# Side-chain replacements in a minibinder against a bacterial CsbD family protein

The starting design was a 77-residue minibinder that laid two helices against its target, a bacterial CsbD family protein.

Target sequence: MNAEILKGKWKEIKGEVKTKWGKLTDDDLTTVEGNEEKLLGLLQQRYGYARDKAEQDYKEFMDRYVKTDSTKR

Starting design: SRLPRRERQRLIRQTEQRRNYLVAQDNHYYRLLKRLAKQPRGSGGYQRKKRHWSRQEARYARQIRQASRYLQRLEAQ

Structure prediction before any mutation:
């Protein structure tokens, strides 16, 4: 579910990702290209997260994004 | 803190480098567990691999958290 949403709506989500995780560079975001595994790996690398923390924060972000995007429309 | 600035910066760099290594190891064992989960549970050595790789992933995850807490203390000074 989240992986498909991230892949399918990457152009829309990318700006929110950059805002949420300011340590991700523009080059990082280009590398991700909506790939969930690449995003999680970069979160671990840039923020020093264990995998479970990265997955938890990502899930919370995606849950909020879906809720906020629906509300705006 | 009572550490000289130059020594503190060296410890930060050292700890960041060690944390990068730990993250790579955690990710490696996480990916091994993901591949294993796609195999039938009756596959040869499935339970032994799951136990071993889970133990390793948890060990590296703990060390990442320790390194991150230490960095937070060093950077707060």
């Amino acid at each position: 579910m989240n992986a498909e949403i991230l892949k399918g709506k990457w152009k829309e989500i990318k700006g929110e990702v950059k805002t949420k995780w300011g340590k991700l560079t523009d080059d990082d975001l280009t590398t991700v290209e909506g790939n969930e595994e690449k995003l999680l790996g970069l979160l671990q690398q840039r923020y020093g997260y264990a995998r479970d923390k990265a997955e938890q924060d990502y899930k919370e972000f995606m849950d909020r994004y879906v809720k906020t995007d629906s509300t705006k429309r | 803190s009572r550490l000289p600035r130059r020594e503190r910066q060296r410890l930060i760099r050292q700890t960041e480098q060690r944390r990068n290594y730990l993250v790579a190891q955690d990710n490696h064992y996480y990916r091994l567990l993901k591949r294993l989960a796609k195999q039938p549970r009756g596959s040869g050595g499935y339970q032994r691999k799951k136990r071993h790789w889970s133990r390793q992933e948890a060990r590296y995850a703990r060390q990442i958290r320790q390194a991150s807490r230490y960095l937070q203390r060093l950077e707060a000074q």

All structures and effects on binding described here were a prediction model's estimates, presumably sensible but never measured.

On the binder's first helix, Arg19 rested against target Gly48 and Val23 against target Gln44, while Asp26 hydrogen-bonded to the target's Gln44 and Arg51 backbone. Binder Tyr30 lay across target Arg51 and Glu55, hydrogen-bonding to the latter, and binder Lys34 formed a salt bridge with target Glu37. The second helix met a target loop, with Ile64 against the loop's Tyr49 and Ala50 and Ser68 hydrogen-bonded to its Gly48 backbone.

A script chose replacements in the binder and applied them to the best design so far, called the template. They came in pairs, so no outcome could be assigned to one replacement alone.

## Positions facing the target loop and its flanking helices

The first design had isoleucine in place of Tyr30 and glutamine in place of Ile64, and was predicted to impair binding severely. It could not be placed reliably on the target. Loss of the tyrosine's hydrogen bond to target Glu55, or of nonpolar packing against the loop, may have been responsible.

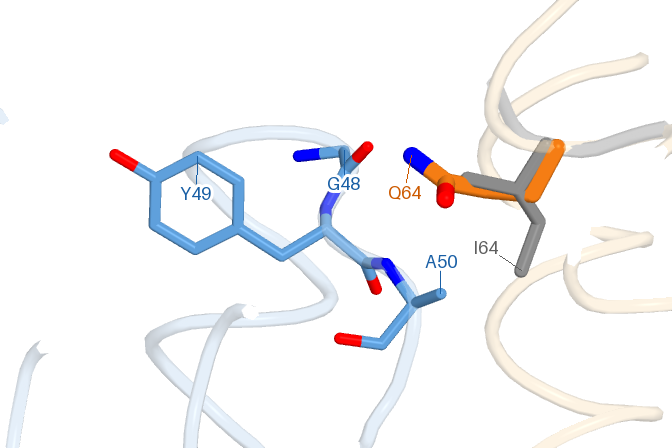
Glutamine in place of Ile64, overlaid on the earlier pose near target Gly48, Tyr49 and Ala50, with the old side chain gray, the new one orange and target residues blue. These views use one predicted model apiece and draw its polar contacts as dashes; the discussion ignores those that don't recur across predictions.

With phenylalanine in place of Glu16 and tyrosine in place of Glu57, the next design was far superior by the score. Glu16 had lacked a steady contact, whereas Phe16 grazed target Gln45. Glu57 had only brushed target Arg51, but Tyr57 lay against target Asp52 and hydrogen-bonded to its side chain and backbone. Removing a negative charge near that aspartate plausibly helped too. Elsewhere, binder Arg19 gained a hydrogen bond to the target's Gln45 backbone, Asp26 met target Ala50, and Arg31 formed a salt bridge with target Glu37. Both replacements entered the template.

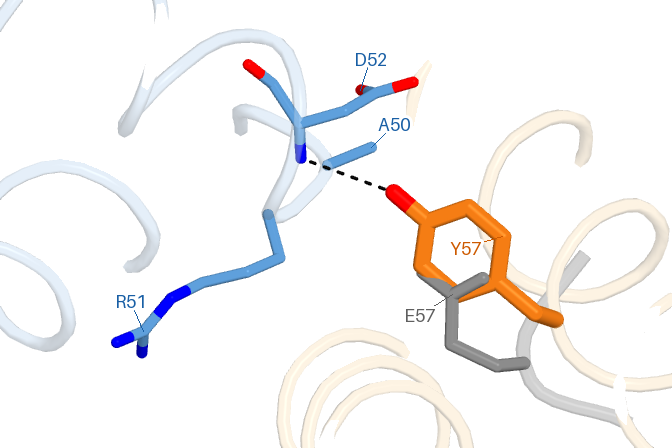
Tyrosine in place of Glu57, with target Ala50, Arg51 and Asp52.

Glycine in place of Ala61 with phenylalanine in place of Ile64 was expected to hurt greatly. Ala61 had lightly touched target Ala50, and Ile64 had covered the target loop from Gly48 to Ala50. No dependable pose emerged, perhaps because glycine loosened the helix or the ring crowded the loop.

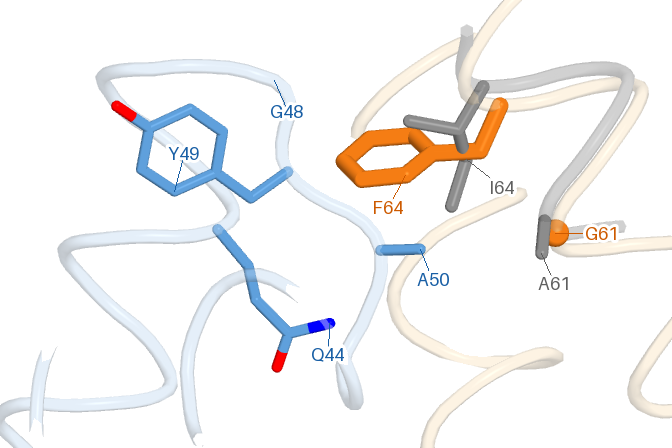
Phenylalanine in place of Ile64 and glycine in place of Ala61, with target Gly48, Tyr49 and Ala50.

## Contacts around target Gln44, Gln45 and Arg51

A design with proline in place of Asp26 and serine in place of Asn27 was far inferior by the score. Both original residues had linked target Gln44 and Arg51 through hydrogen bonds, and without them the binder's position was uncertain. Proline lacks the backbone hydrogen that a helix needs, and serine may have been too short to span these partners.

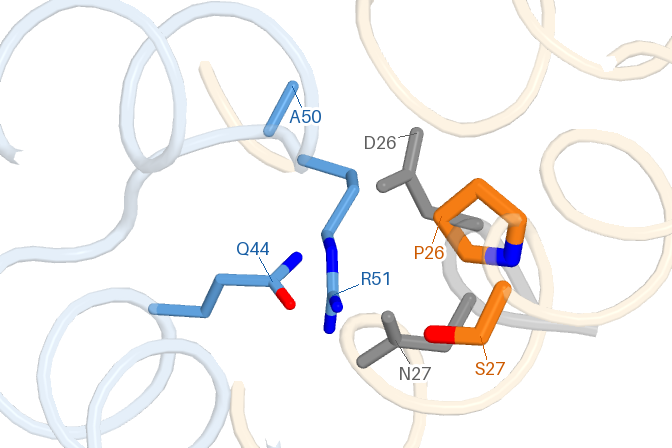
Serine in place of Asn27 and proline in place of Asp26, with target Gln44, Ala50 and Arg51.

Histidine in place of Asn27, combined with glutamine in place of Ile64, was predicted to impair binding sharply. There was no trustworthy complex to inspect. The imidazole ring may have failed to reproduce the amide's bonds to target Gln44 and Arg51, while glutamine put a polar group where isoleucine had covered the loop.

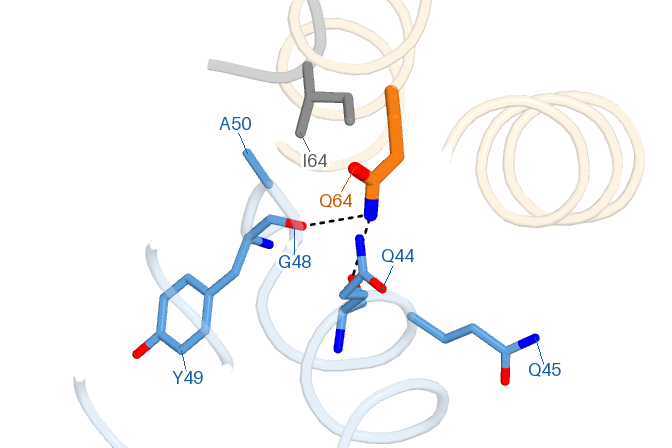
Glutamine in place of Ile64, with target Gly48, Tyr49 and Ala50.

Tyrosines in place of Phe16 and Arg19 were expected to hurt substantially. The first added only a hydroxyl near target Gln45, but the second removed a flexible side chain that had reached the target's Gln45 backbone and Gly48. A rigid ring might have fitted poorly there, although the pose was too uncertain to tell.

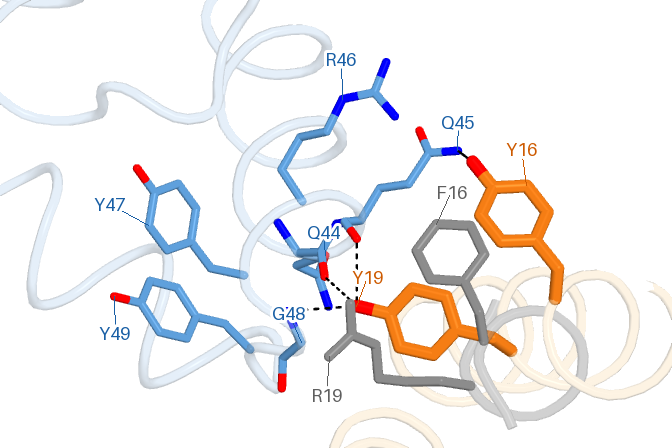
Tyrosines in place of Arg19 and Phe16, with target Gln44 through Tyr49.

Tyrosine in place of Arg19 was next paired with glutamine in place of Asn27, giving a design much inferior by the score. It found no well-defined position. Glutamine kept the amide but lengthened the side chain by one carbon, possibly misaligning it with target Gln44 and Arg51, and the arginine was again absent.

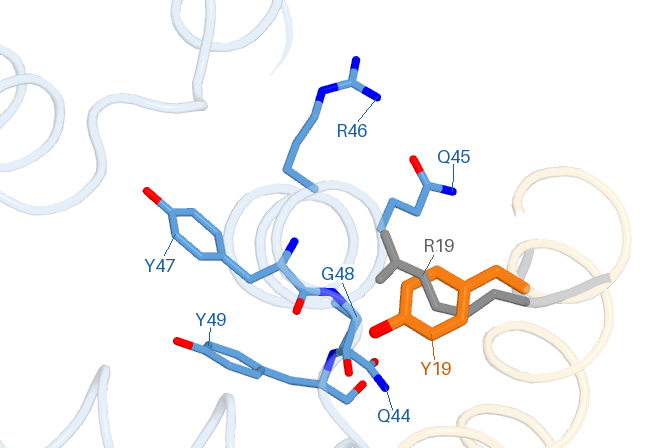
Tyrosine in place of Arg19, overlaid on the earlier pose near target Gln44 through Tyr49.

When tyrosine in place of Arg19 came with valine in place of Ala61, the pair was predicted to impair binding greatly. The new contacts could not be established. Branched valine may have been too bulky beside target Ala50, though the tyrosine, shared with the preceding designs, was also suspect.

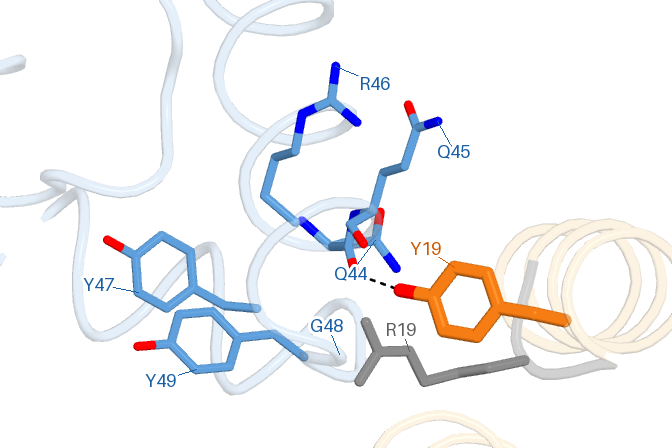
Tyrosine in place of Arg19, with target Gln44 through Tyr49.

Arginine in place of Asp26 and tryptophan in place of Tyr57 were expected to hurt badly. The former put a long, positive side chain where a short acid had bonded to target Gln44 and Arg51. The latter substituted a larger ring without a hydroxyl beside target Asp52. Either could explain why no convincing pose was found.

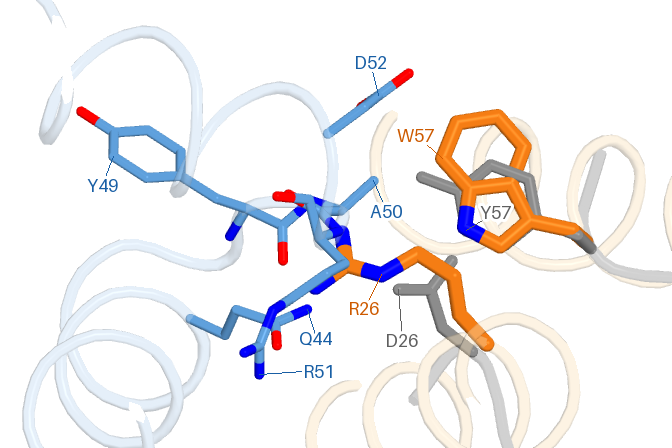
Arginine in place of Asp26 and tryptophan in place of Tyr57, overlaid on the earlier pose near target Gln44, Arg51 and Asp52.

The design carrying aspartate in place of Asn27 and lysine in place of Arg65 was far inferior by the score. Asp27 formed a salt bridge with target Arg51 but gave up the link to target Gln44, and Lys65 lost the arginine's faint contact with target Ala50. A neutral amide joining two partners may have been worth more than a charge pair with one.

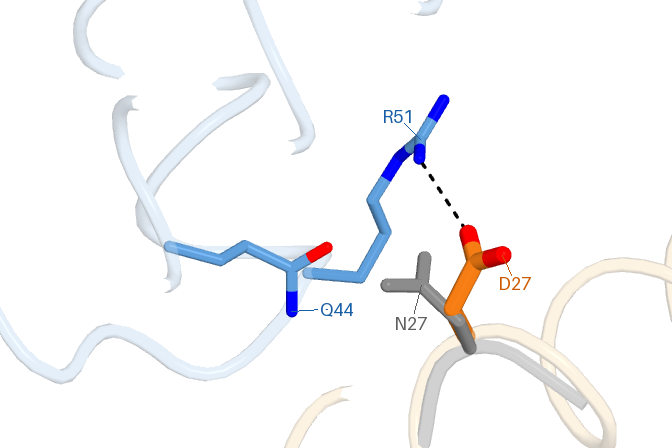
Aspartate in place of Asn27, with target Gln44 and Arg51.

## The target's acidic residues

Phenylalanine in place of Tyr30 together with aspartate in place of Tyr57 was predicted to impair binding strongly. The binder had no settled placement. Phenylalanine lacked the hydroxyl for bonding to target Glu55, while aspartate removed a ring from target Asp52 and presumably repelled that residue.

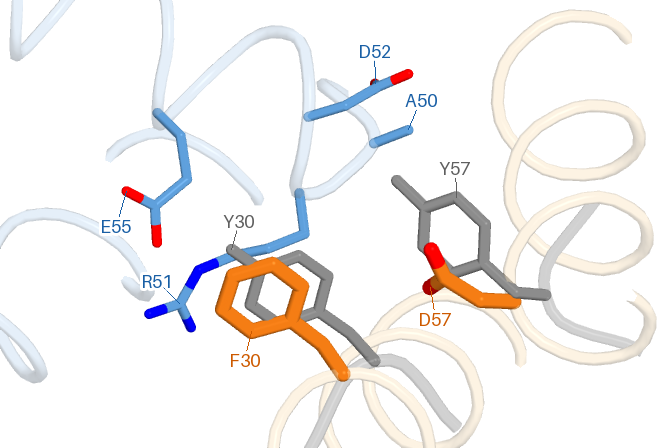
Phenylalanine in place of Tyr30 and aspartate in place of Tyr57, with target Arg51, Asp52 and Glu55.

Introducing methionine in place of Arg31 and asparagine in place of Ser68 was expected to hurt considerably. Met31 still touched target Glu37 but could not form a salt bridge, whereas Asn68 retained the hydrogen bond to the target's Gly48 backbone. The lost charge pair offered a possible explanation, even though Arg31 had sat near the like charge of target Arg51.

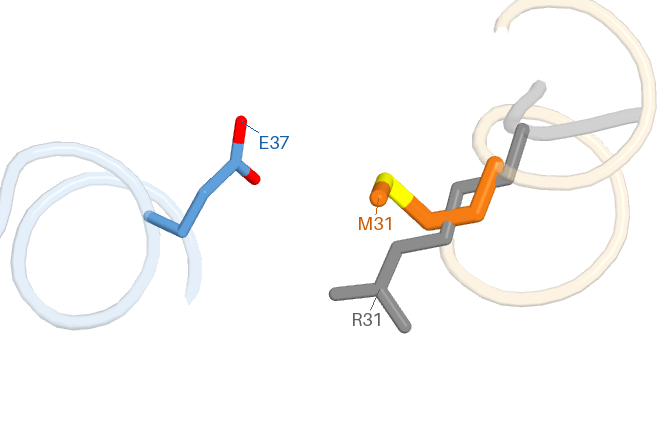
Methionine in place of Arg31, with target Glu37.

## The loop-facing surface and its surroundings

Asparagines in place of both Ile64 and Ser68 left the design much inferior by the score. Its pose was unreliable. Since Asn68 had preserved the backbone bond in the previous design, the loss of isoleucine's nonpolar contact with the target loop was a plausible contributor.

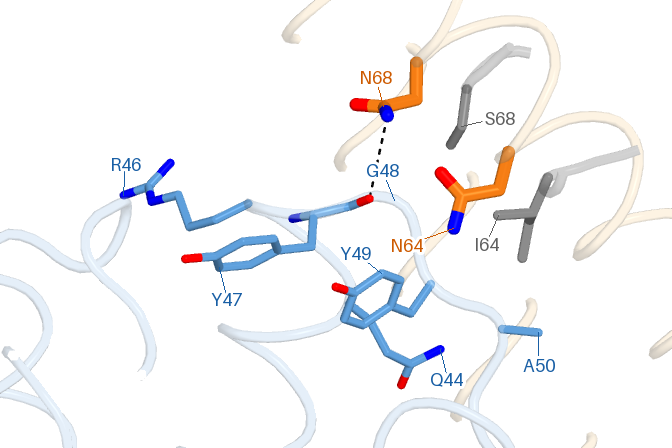
Asparagines in place of Ile64 and Ser68, with target Arg46 through Ala50.

Arginine in place of Gln9 and serine in place of Ala24 were predicted to leave binding about the same. Neither first-helix position made steady contact with the target before or after, which probably explained the tolerance. The template was kept.

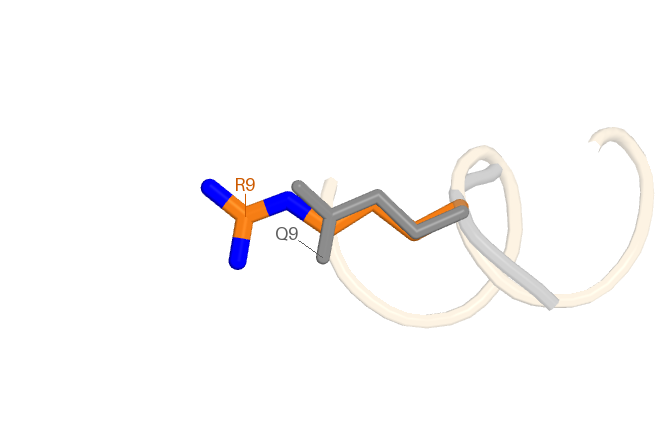
Arginine in place of Gln9, with no target residue near enough to draw.

The combination of asparagine in place of Ala61 and glutamate in place of Ser68 was expected to hurt severely. The small original side chains had sat beside target Ala50 and Gly48, respectively. Larger polar groups may not have fitted so close to the loop, but no credible pose was available to check.

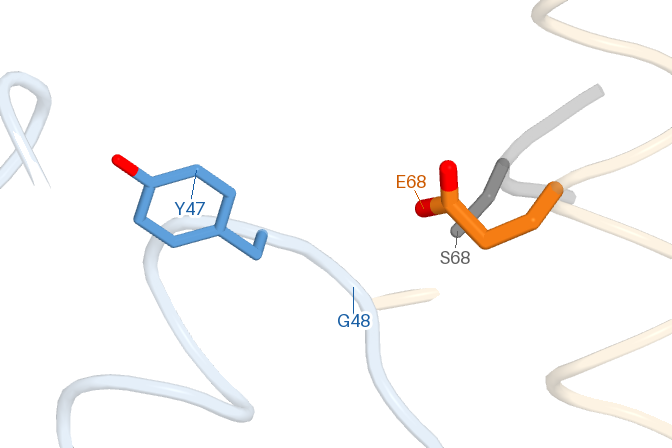
Glutamate in place of Ser68, with target Tyr47 and Gly48.

With leucines in place of Asn27 and Tyr30, the design was far inferior by the score. Leucine suits helices, but its side chain could not supply the former hydrogen bonds to target Gln44, Arg51 and Glu55. The binder's placement became doubtful, suggesting that this polar patch needed polar partners.

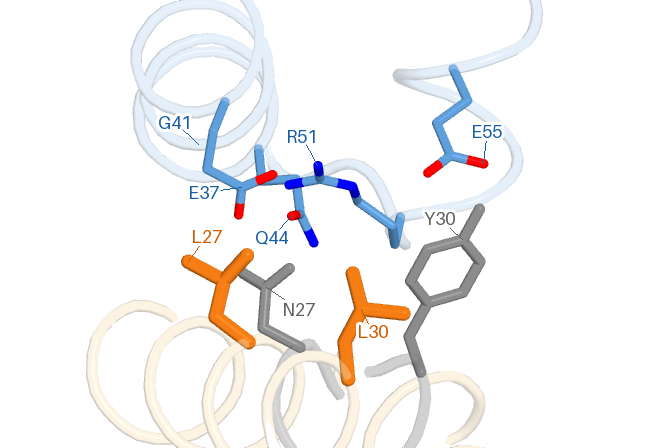
Leucines in place of Asn27 and Tyr30, with target Gln44, Arg51 and Glu55.

Alanine in place of Tyr57 and tyrosine in place of Ile64 were predicted to impair binding markedly. No clear arrangement resulted. Alanine could not reproduce the ring's contacts with target Asp52, and tyrosine, like phenylalanine earlier, may have been oversized against the loop.

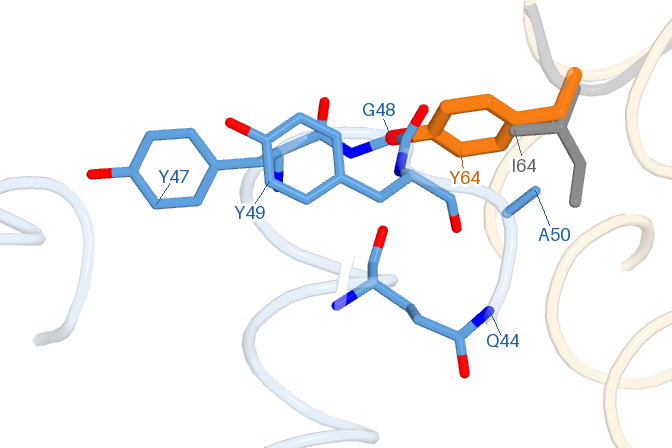
Tyrosine in place of Ile64, overlaid on the earlier pose near target Gly48, Tyr49 and Ala50.

Leucine in place of Arg19 and threonine in place of Ser68 gave a design far superior by the score. Leu19 rested against target Gln45, giving up the arginine's backbone bond there and its contact with target Gly48. Whereas Ser68 had bonded to the target's Gly48 backbone, Thr68 bonded to that of Gln45 and nestled against target Arg46, Tyr47 and Gly48. Its extra methyl group plausibly added packing without sacrificing the hydroxyl.

Other contacts shifted as well. Binder Phe16 settled against target Arg46, Asn20 hydrogen-bonded to target Gln45, and Tyr57 gained a bond to the target's Arg51 backbone. Binder Asp26 and Ile64 lost their packing with target Ala50 and Tyr49, respectively. This design became the template.

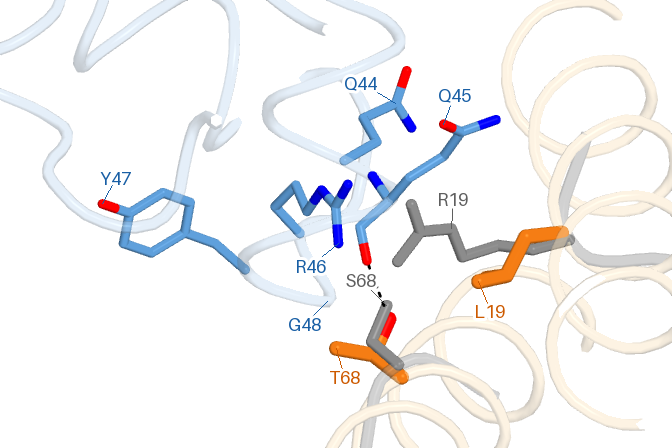
Threonine in place of Ser68 and leucine in place of Arg19, with the old binder overlaid on the new pose near target Gln44 through Gly48.

Valine in place of Thr15 with threonine in place of Asn20 was expected to make little difference. Position 15 still had no steady contact, and threonine's hydroxyl apparently stood in for the amide, since the hydrogen bond to target Gln45 persisted. Neither replacement was carried forward.

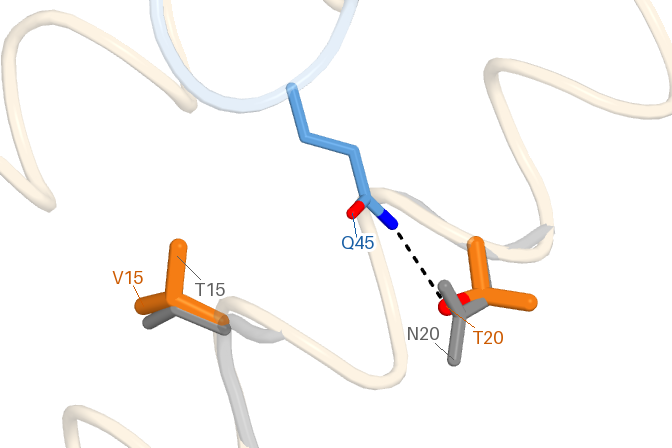
Threonine in place of Asn20 and valine in place of Thr15, with target Gln45.

## The interface as a whole

The best design carried Phe16, Leu19, Tyr57 and Thr68. It was far superior to the start by the score, and its interface was predicted with confidence.

Final design: SRLPRRERQRLIRQTFQRLNYLVAQDNHYYRLLKRLAKQPRGSGGYQRKKRHWSRQYARYARQIRQATRYLQRLEAQ

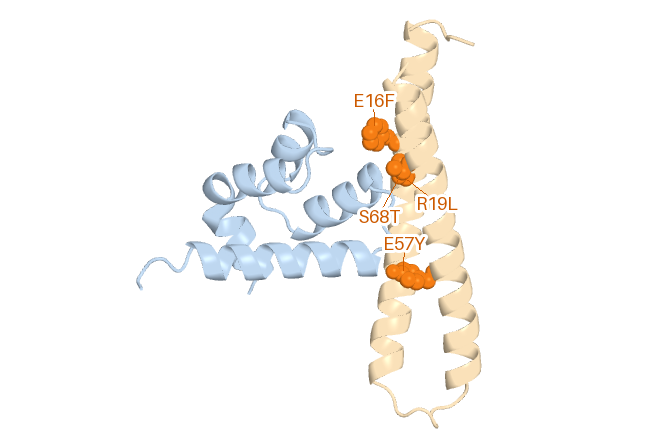
The whole final complex, with the target pale blue, the binder pale orange and side chains that differ from the start as orange spheres.

Along the target's Gln44 to Ala50 stretch, the predictions favored close packing by modest side chains: the binder's Leu19, Val23, Ala61 and Ile64, with Thr68 also offering a hydroxyl to the target backbone. Binder Phe16 lay against target Arg46, which also received a backbone hydrogen bond from binder Gln72 and a salt bridge from binder Glu75.

On the neighboring polar surface, they favored specific partners: binder Asp26 and Asn27 near target Gln44 and Arg51, tyrosines at 30 and 57 to pack against and hydrogen-bond with target Glu55 and Asp52, and a positive Arg31 facing target Glu37. Position 20 accepted either asparagine or threonine.

With the caveat that every replacement had a partner, the predictions argued against aromatic or polar residues at 64, tyrosine at 19, glycine or larger residues at 61, asparagine or glutamate at 68, an acid at 57, and disturbing the polar contacts at 26, 27, 30 and 31.